# Mutating a nanobody against a Katanobacteria DUF5615 protein

The target is a DUF5615 domain-containing protein from Katanobacteria, possibly a single domain of it: MLKLLLDANISPETARFIRSLNINTKSLIEENLSGITDEEVVALAKKEKQVILTFDFDFGYIYQLKEQDKLGVVVLRIKDQTVESANSHLERFFNYIKQKKLNLSDTMAIIEEDKYRIHQKHK

The starting nanobody, numbered sequentially along its chain: DVQLVESGGGLVQPGGSLRLSCAASESITDLDDMAWYRQGPGEQRELVAVILPGGRLQYADSVKGRFTISRDNAKNMVYLLMSNLRPEDTAVYYCNRLLDEPWGQGTQVTVSS

The predicted pose of the binder on its target:
């Protein structure tokens, strides 16, 4: 089952929205962990088998350059970062993932305005 | 879609230097990430270097200190300057945005004595 860890740059309002889609979701803000480093976020997500959701593109290179096994990351690369806009993009993205039967647990995805860039490690 | 054409590969001795070029068919000024990848014989394609949003540079540990990625937006070019080359750097080199498709033909680099 998909489990999300929301980086501190994602609103707790979006965490509530994603939970309304029946997705297990934890928020660094709600957990009072807003100050931890990117390395600590990765360590927590791997320990709890969570997919990281973030606006921070730096996780893209962490996935690729650090050769992180069993790490899932979703990066929002959208211009309008309001809660309403983020929620809309995320709802469409999760519907797309469901339709395509994609597993996010070892996947890097970048959500852009008009497309997704997706890299799955081998199945 | 932007077309990217890699060039500048060749045969070079260990310890040598080479500069790879990536020519874009359209302006790259609005692209905020550009990367070089490589694929060795029988291996998977791996990220070598990237220009991230905000201009920050990152490198694979295997090439750190030896390779330099750069871009020239006015010329629609991305470069990879490779120095102190080793046999294990032998690969087809590709440029692209991070995790994007399609891939170009790449440019072959062969490091052999």
């Amino acid at each position: 089952m998909l489990k999300l860890l929301l980086d501190a740059n994602i609103s707790p309002e979006t965490a509530r929205f994603i939970r309304s889609l029946n997705i297990n979701t934890k928020s660094l803000i709600e957990e009072n962990l807003s100050g931890i480093t990117d390395e600590e976020v990765v360590a927590l997500a791997k320990k709890e088998k969570q997919v990281i959701l973030t606006f921070d593109f730096d996780f893209g290179y962490i996935y690729q350059l650090k050769e992180q096994d069993k790490l899932g990351v979703v990066v929002l690369r959208i211009k309008d970062q309001t809660v309403e806009s983020a929620n809309s993009h995320l709802e469409r993205f999760f519907n797309y993932i469901k339709q395509k039967k994609l597993n996010l647990s070892d996947t890097m995805a970048i959500i852009e305005e008009d497309k997704y860039r997706i890299h799955q490690k081998h199945k | 879609d932007v077309q990217l054409v890699e060039s500048g590969g060749g045969l070079v001795q260990p310890g040598g230097s080479l500069r790879l070029s990536c020519a874009a068919s359209e302006s790259i000024t609005d692209l905020d990430d550009m990367a070089w990848y490589r694929q060795g014989p029988g291996e998977q394609r791996e990220l070598v270097a990237v220009i991230l949003p905000g201009g920050r540079l990152q490198y694979a540990d295997s090439v750190k200190g030896r390779f330099t990625i750069s871009r020239d937006n006015a010329k629609n070019m991305v470069y990879l300057l490779m120095s102190n080359l080793r046999p294990e750097d032998t690969a087809v080199y590709y440029c692209n945005r991070l995790l994007d498709e399609p891939w170009g033909q790449g440019t072959q680099v062969t490091v052999s004595s």

Every structure and every effect on binding below is a computational prediction, not a measurement.

## Gln58Val + Asp100Gly

With Gln58Val + Asp100Gly, affinity will probably fall sharply. The binder's Gln58, in CDR2, rests against target Tyr61, while its Asp100, in CDR3, forms a salt bridge with target Lys115 and lies along Arg117. The candidate shortens one side chain, removes the other and has no reliable bound pose. Either mutation could be responsible.

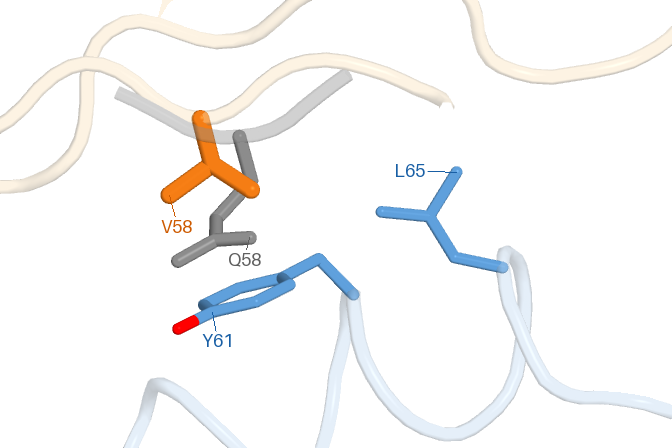
Gln58Val near target Tyr61 and Leu65, with the old side chain gray, the new one orange and target residues blue. These views use one predicted model apiece and draw its polar contacts as dashes; the text goes by what most predictions agree on, which may be fewer bonds.

## Val50Ile + Asp100His

Once Val50Ile + Asp100His is adopted, the binder is predicted to hold on far more loosely. Its Val50, in CDR2, only grazes target Tyr61, and isoleucine adds bulk there. Histidine, like glycine, removes the negative charge facing target Lys115 and Arg117. That shared loss may explain why neither candidate docks convincingly, though neither isolates it.

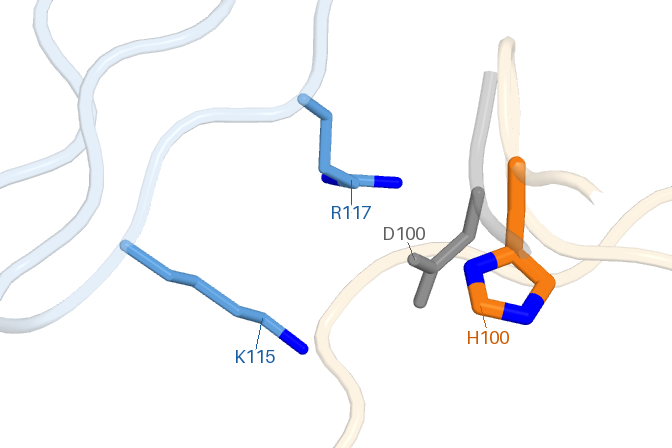
Asp100His beside target Lys115 and Arg117.

## Gln58Phe

The binding call for Gln58Phe is a large predicted loss. An aromatic ring might seem a natural partner for target Tyr61, but no dependable complex emerges. The site may need glutamine's flexibility or its polar tip.

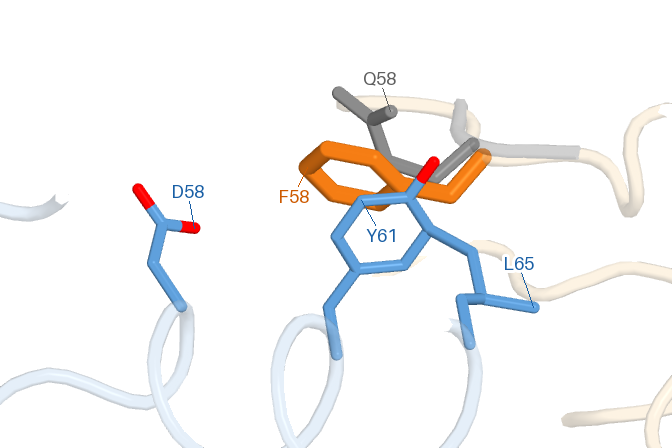
Gln58Phe with target Asp58, Tyr61 and Leu65.

## Tyr59Val

Modeling suggests that the binder loses affinity upon Tyr59Val. Both the old and new CDR2 side chains merely brush target Leu65, so the contacts don't explain the drop.

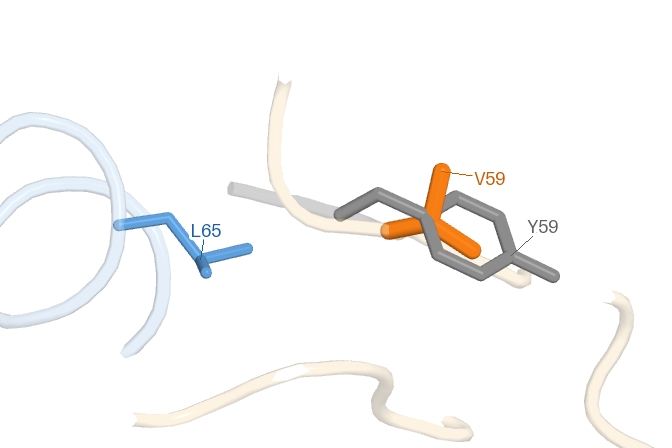
Tyr59Val near target Leu65.

## Leu52Arg + Leu99Tyr

In the event of Leu52Arg + Leu99Tyr, expect much lower affinity. The binder's Leu52, in CDR2, sits on target Phe57 and Tyr61, and its Leu99, in CDR3, nestles among target Gln64, Met108, Ile110 and His119. The candidate has no credible pose, perhaps because it brings a charge and a bulky ring to surfaces that suit leucine. Their effects can't be separated.

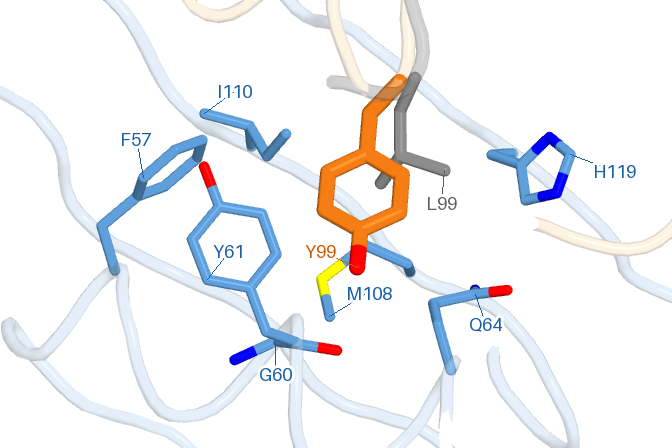
Leu99Tyr among target Phe57, Gly60, Tyr61, Gln64, Met108, Ile110 and His119.

## Leu98Arg

With Leu98Arg in place, predicted binding is far weaker. The binder's Leu98, in CDR3, covers target Phe57 and Gly60, and its backbone hydrogen-bonds to target Arg117. Arginine leaves the docking uncertain, plausibly because it puts a positive charge on a nonpolar patch near another arginine.

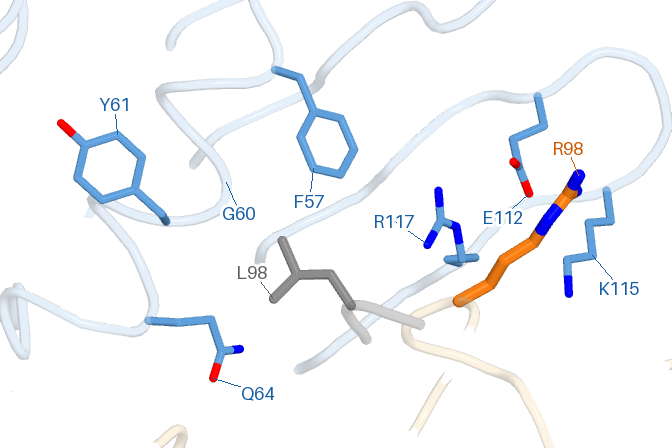
Leu98Arg laid onto the earlier design's pose, with target Phe57, Gly60, Tyr61, Gln64, Glu112, Lys115 and Arg117.

## Leu52Ile + Pro53Val

The computed verdict on Leu52Ile + Pro53Val is a large loss. Both original CDR2 residues lean on target Phe57, with Leu52 also reaching Tyr61. The replacements are still hydrophobic, yet no trustworthy pose is found. Removing proline may alter the loop's shape, though that mutation isn't tested alone.

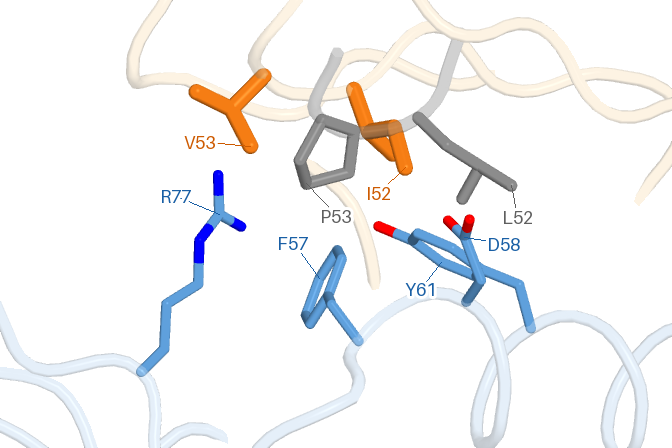
Leu52Ile + Pro53Val with target Phe57, Asp58, Tyr61 and Arg77.

## Arg97His

Modeling points to reduced affinity upon Arg97His. The binder's Arg97, in CDR3, sits uncomfortably close to the target's positive Arg77, Lys115 and Arg117, but it also forms a salt bridge with Glu112 and presses against Arg117. Histidine keeps only a glancing contact with Arg117. Easing the repulsion apparently doesn't repay the lost interactions.

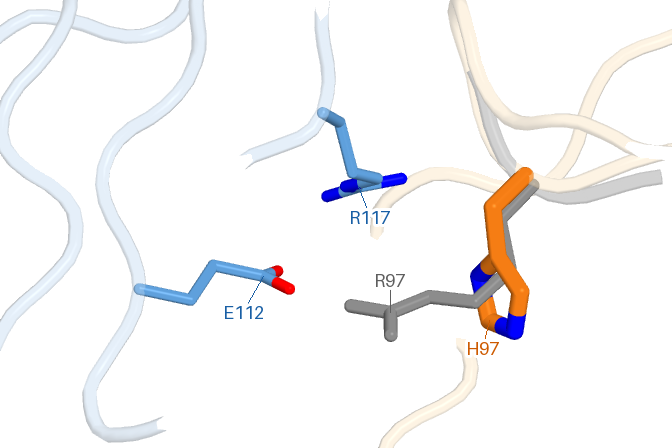
Arg97His beside target Glu112 and Arg117.

## Leu57Glu + Gln58Ile

Given Leu57Glu + Gln58Ile, affinity will probably drop steeply. The binder's Leu57, in CDR2, has no consistent target contact, whereas Gln58 meets target Tyr61. The candidate finds no dependable pose, echoing the other hydrophobic replacements of Gln58, although the added charge could contribute.

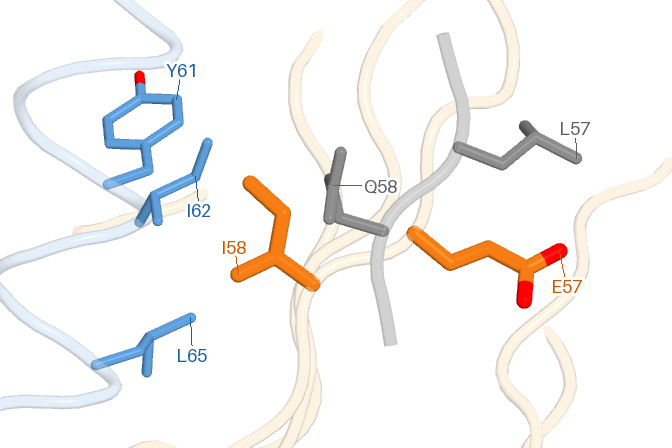
Leu57Glu + Gln58Ile near target Tyr61, Ile62 and Leu65.

## Asp33Tyr

Once Asp33Tyr is adopted, the binder is predicted to bind more tightly, making this the best design so far. The original CDR1 aspartate touches target Phe57 and forms salt bridges with Arg77 and Arg117. Tyrosine gives up those bridges, lies against target Phe57 and Asp58, and hydrogen-bonds to both the side chain and backbone of Asp58.

The pose shifts too. The binder's Leu47, Val50 and Leu98 now pack against target Tyr61, while its Leu52 and Pro53 leave Phe57 and its Arg97 loses the bridge to Glu112. The gain may come from this closer fit around Tyr61 as well as from the new hydrogen bonds. The next candidates carry Tyr33.

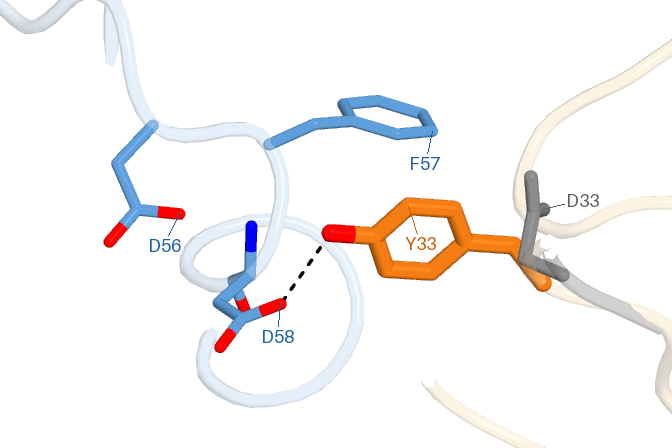
Asp33Tyr with target Asp56, Phe57 and Asp58, the old binder laid onto the new pose.

## Val50Tyr + Leu99Arg

The binding call for Val50Tyr + Leu99Arg is a heavy predicted loss. The binder's Val50 now sits against target Tyr61. Its Leu99 contacts target Phe57, Gly60, Gln64, Met108, Ile110 and His119, with a backbone hydrogen bond to Arg117. Crowding at the first site or a buried charge at the second could explain the lack of a convincing complex.

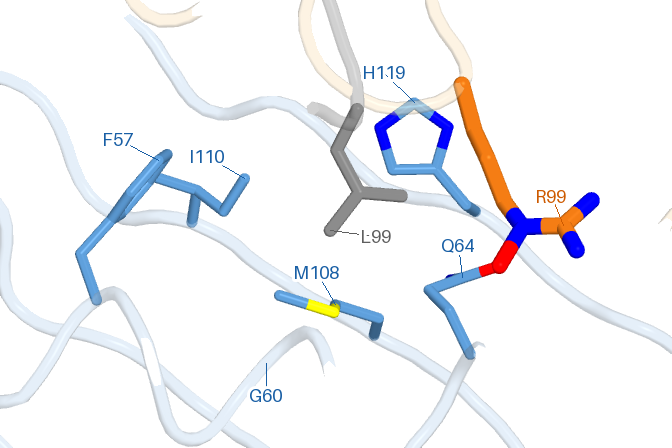
Leu99Arg among target Phe57, Gly60, Gln64, Met108, Ile110 and His119.

## Leu52Arg + Arg56Tyr

Modeling suggests that Leu52Arg + Arg56Tyr costs affinity. The pair effectively moves a charge within CDR2. The binder's Arg52 keeps leucine's contact with target Tyr61 and adds packing and a salt bridge with target Asp58. Tyr56, however, loses the original bridge to that aspartate and makes no lasting contact. Arg97 also moves away from target Arg77. The relocated bridge seems a poorer substitute, though neither mutation is isolated.

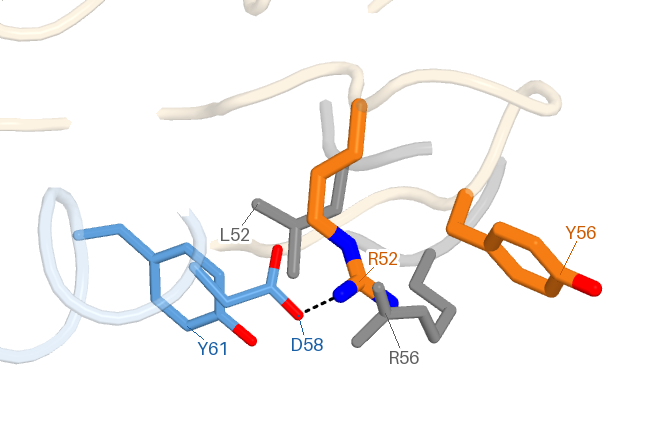
Leu52Arg + Arg56Tyr beside target Asp58 and Tyr61.

## Leu52Thr + Leu98Met

With Leu52Thr + Leu98Met, affinity will probably increase, and this becomes the best design so far. The binder's smaller Thr52 only skims target Asp58 and Tyr61, where leucine packed against Tyr61. Met98 covers the same target Phe57, Gly60 and Tyr61 as its predecessor.

The new contacts appear elsewhere: the binder's Tyr33 now reaches target Tyr61, and its Gln58 hydrogen-bonds to that residue. Less bulk at position 52 and a more flexible chain at 98 may let these neighbors settle. The credit belongs to the pair, and both are carried forward.

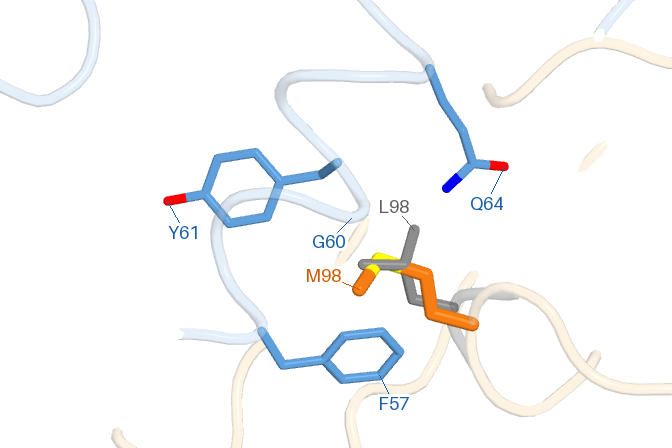
Leu98Met against target Phe57, Gly60, Tyr61 and Gln64.

## Gln58Val

Once Gln58Val is introduced on its own, modeled binding is far looser, with no reliable pose. The binder's Gln58 now both packs against and hydrogen-bonds to target Tyr61. Valine is shorter and has no polar group, so this result supports a need for glutamine's reach and polarity.

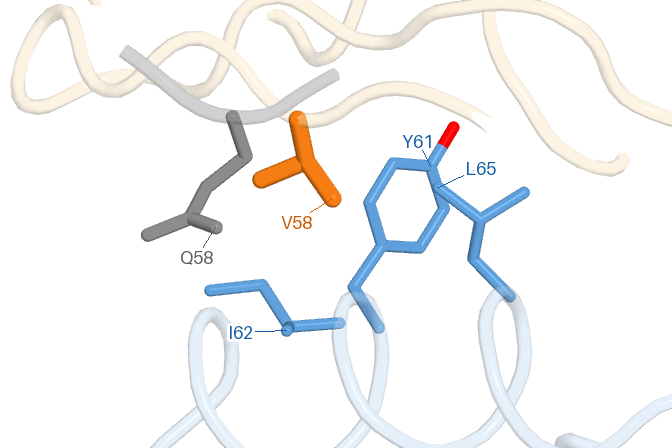
Gln58Val near target Tyr61, Ile62 and Leu65.

## Tyr33Lys + Met98Tyr

The prediction for Tyr33Lys + Met98Tyr is a large loss. Lysine could in principle pair with target Asp58, but it lacks the ring that spans target Phe57, Asp58 and Tyr61. Tyrosine may be too bulky for the binder's position 98, over target Gly60. Either change could account for the uncertain docking.

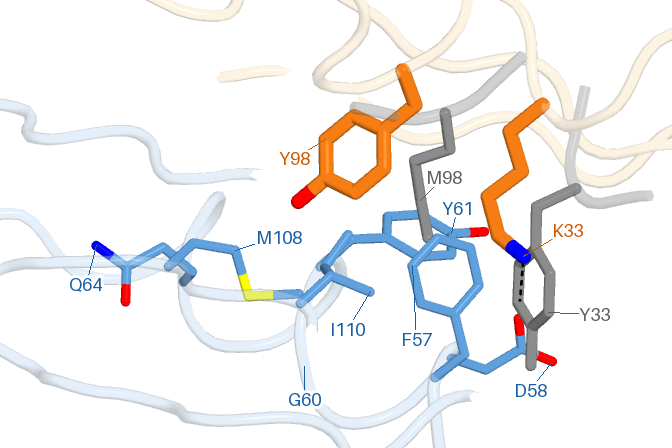
Tyr33Lys + Met98Tyr with target Phe57, Asp58, Gly60, Tyr61, Gln64, Met108 and Ile110.

## Tyr33Met

Modeling indicates that the binder loses much of its affinity upon Tyr33Met. Methionine is hydrophobic but lacks tyrosine's flat ring and the hydroxyl that can hydrogen-bond to target Asp58. No credible complex results, suggesting that nonpolar bulk alone isn't enough here.

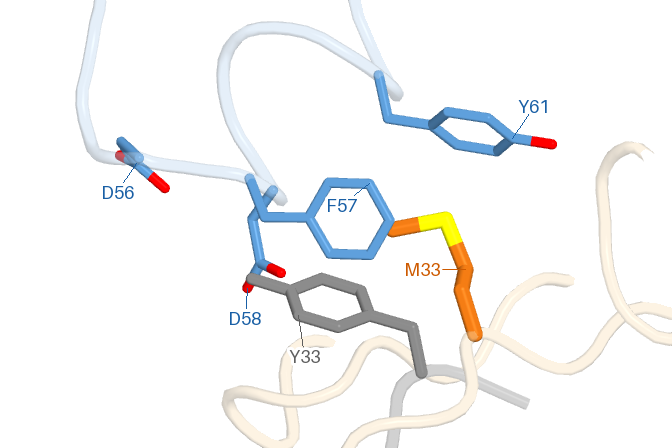
Tyr33Met with target Asp56, Phe57, Asp58 and Tyr61.

## Leu99Ile

In the event of Leu99Ile, affinity will probably plummet. Isoleucine matches leucine in size but branches closer to the backbone, and the candidate fails to dock convincingly. The pocket around target Met108, Ile110 and His119 seems to select for shape, and the branching might also disturb the backbone hydrogen bond to target Arg117.

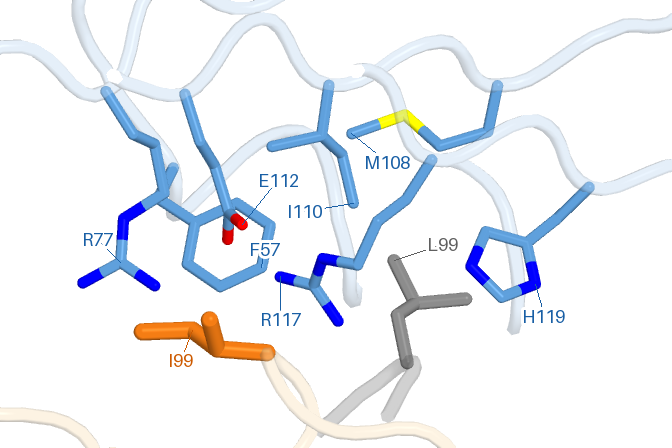
Leu99Ile laid onto the earlier design's pose, with target Phe57, Arg77, Met108, Ile110, Glu112, Arg117 and His119.

## The final design and what the target wants

The best design overall carries Asp33Tyr + Leu52Thr + Leu98Met. It is predicted to bind far better than the starting nanobody, with a confidently modeled interface.

Its sequence is: DVQLVESGGGLVQPGGSLRLSCAASESITDLDYMAWYRQGPGEQRELVAVITPGGRLQYADSVKGRFTISRDNAKNMVYLLMSNLRPEDTAVYYCNRMLDEPWGQGTQVTVSS

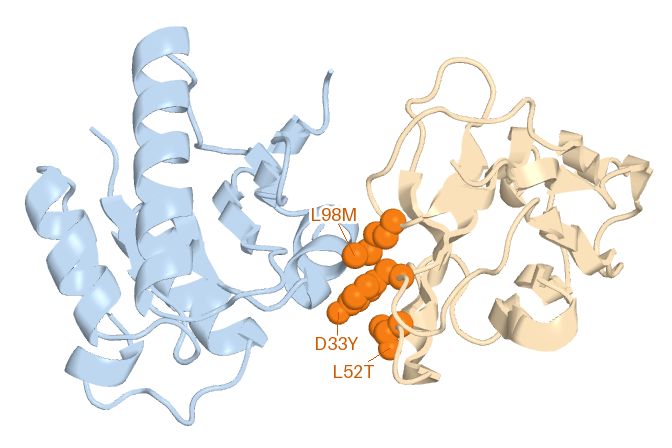
The final complex, with the target pale blue, the binder pale orange and the side chains that differ from the start as orange spheres.

The predictions favor a binder that wraps the target's helical surface from Phe57 to Leu65, especially Tyr61. Binder position 33 wants tyrosine, combining ring packing with hydrogen bonds to target Asp58. The binder's Gln58 supplies a polar partner for target Tyr61, while its Leu47, Val50 and Met98 provide nonpolar cover. Framework Tyr37 adds a hydrogen bond to target Gln64. Small Thr52 is favored in combination with Met98.

Binder position 99 wants leucine, bridging that helical surface and the strand residues Met108, Ile110 and His119. The modeled salt bridges are also worth keeping: binder Arg56 to target Asp58, and binder Asp100 to target Arg117.

The predictions argue against hydrophobic replacements for the binder's Gln58, arginine at 98, methionine at 33 and even isoleucine at 99. Shortening its Tyr59 or Arg97 is also disfavored. Enlarging Val50 or neutralizing Asp100 looks risky, though those changes were only tried in pairs.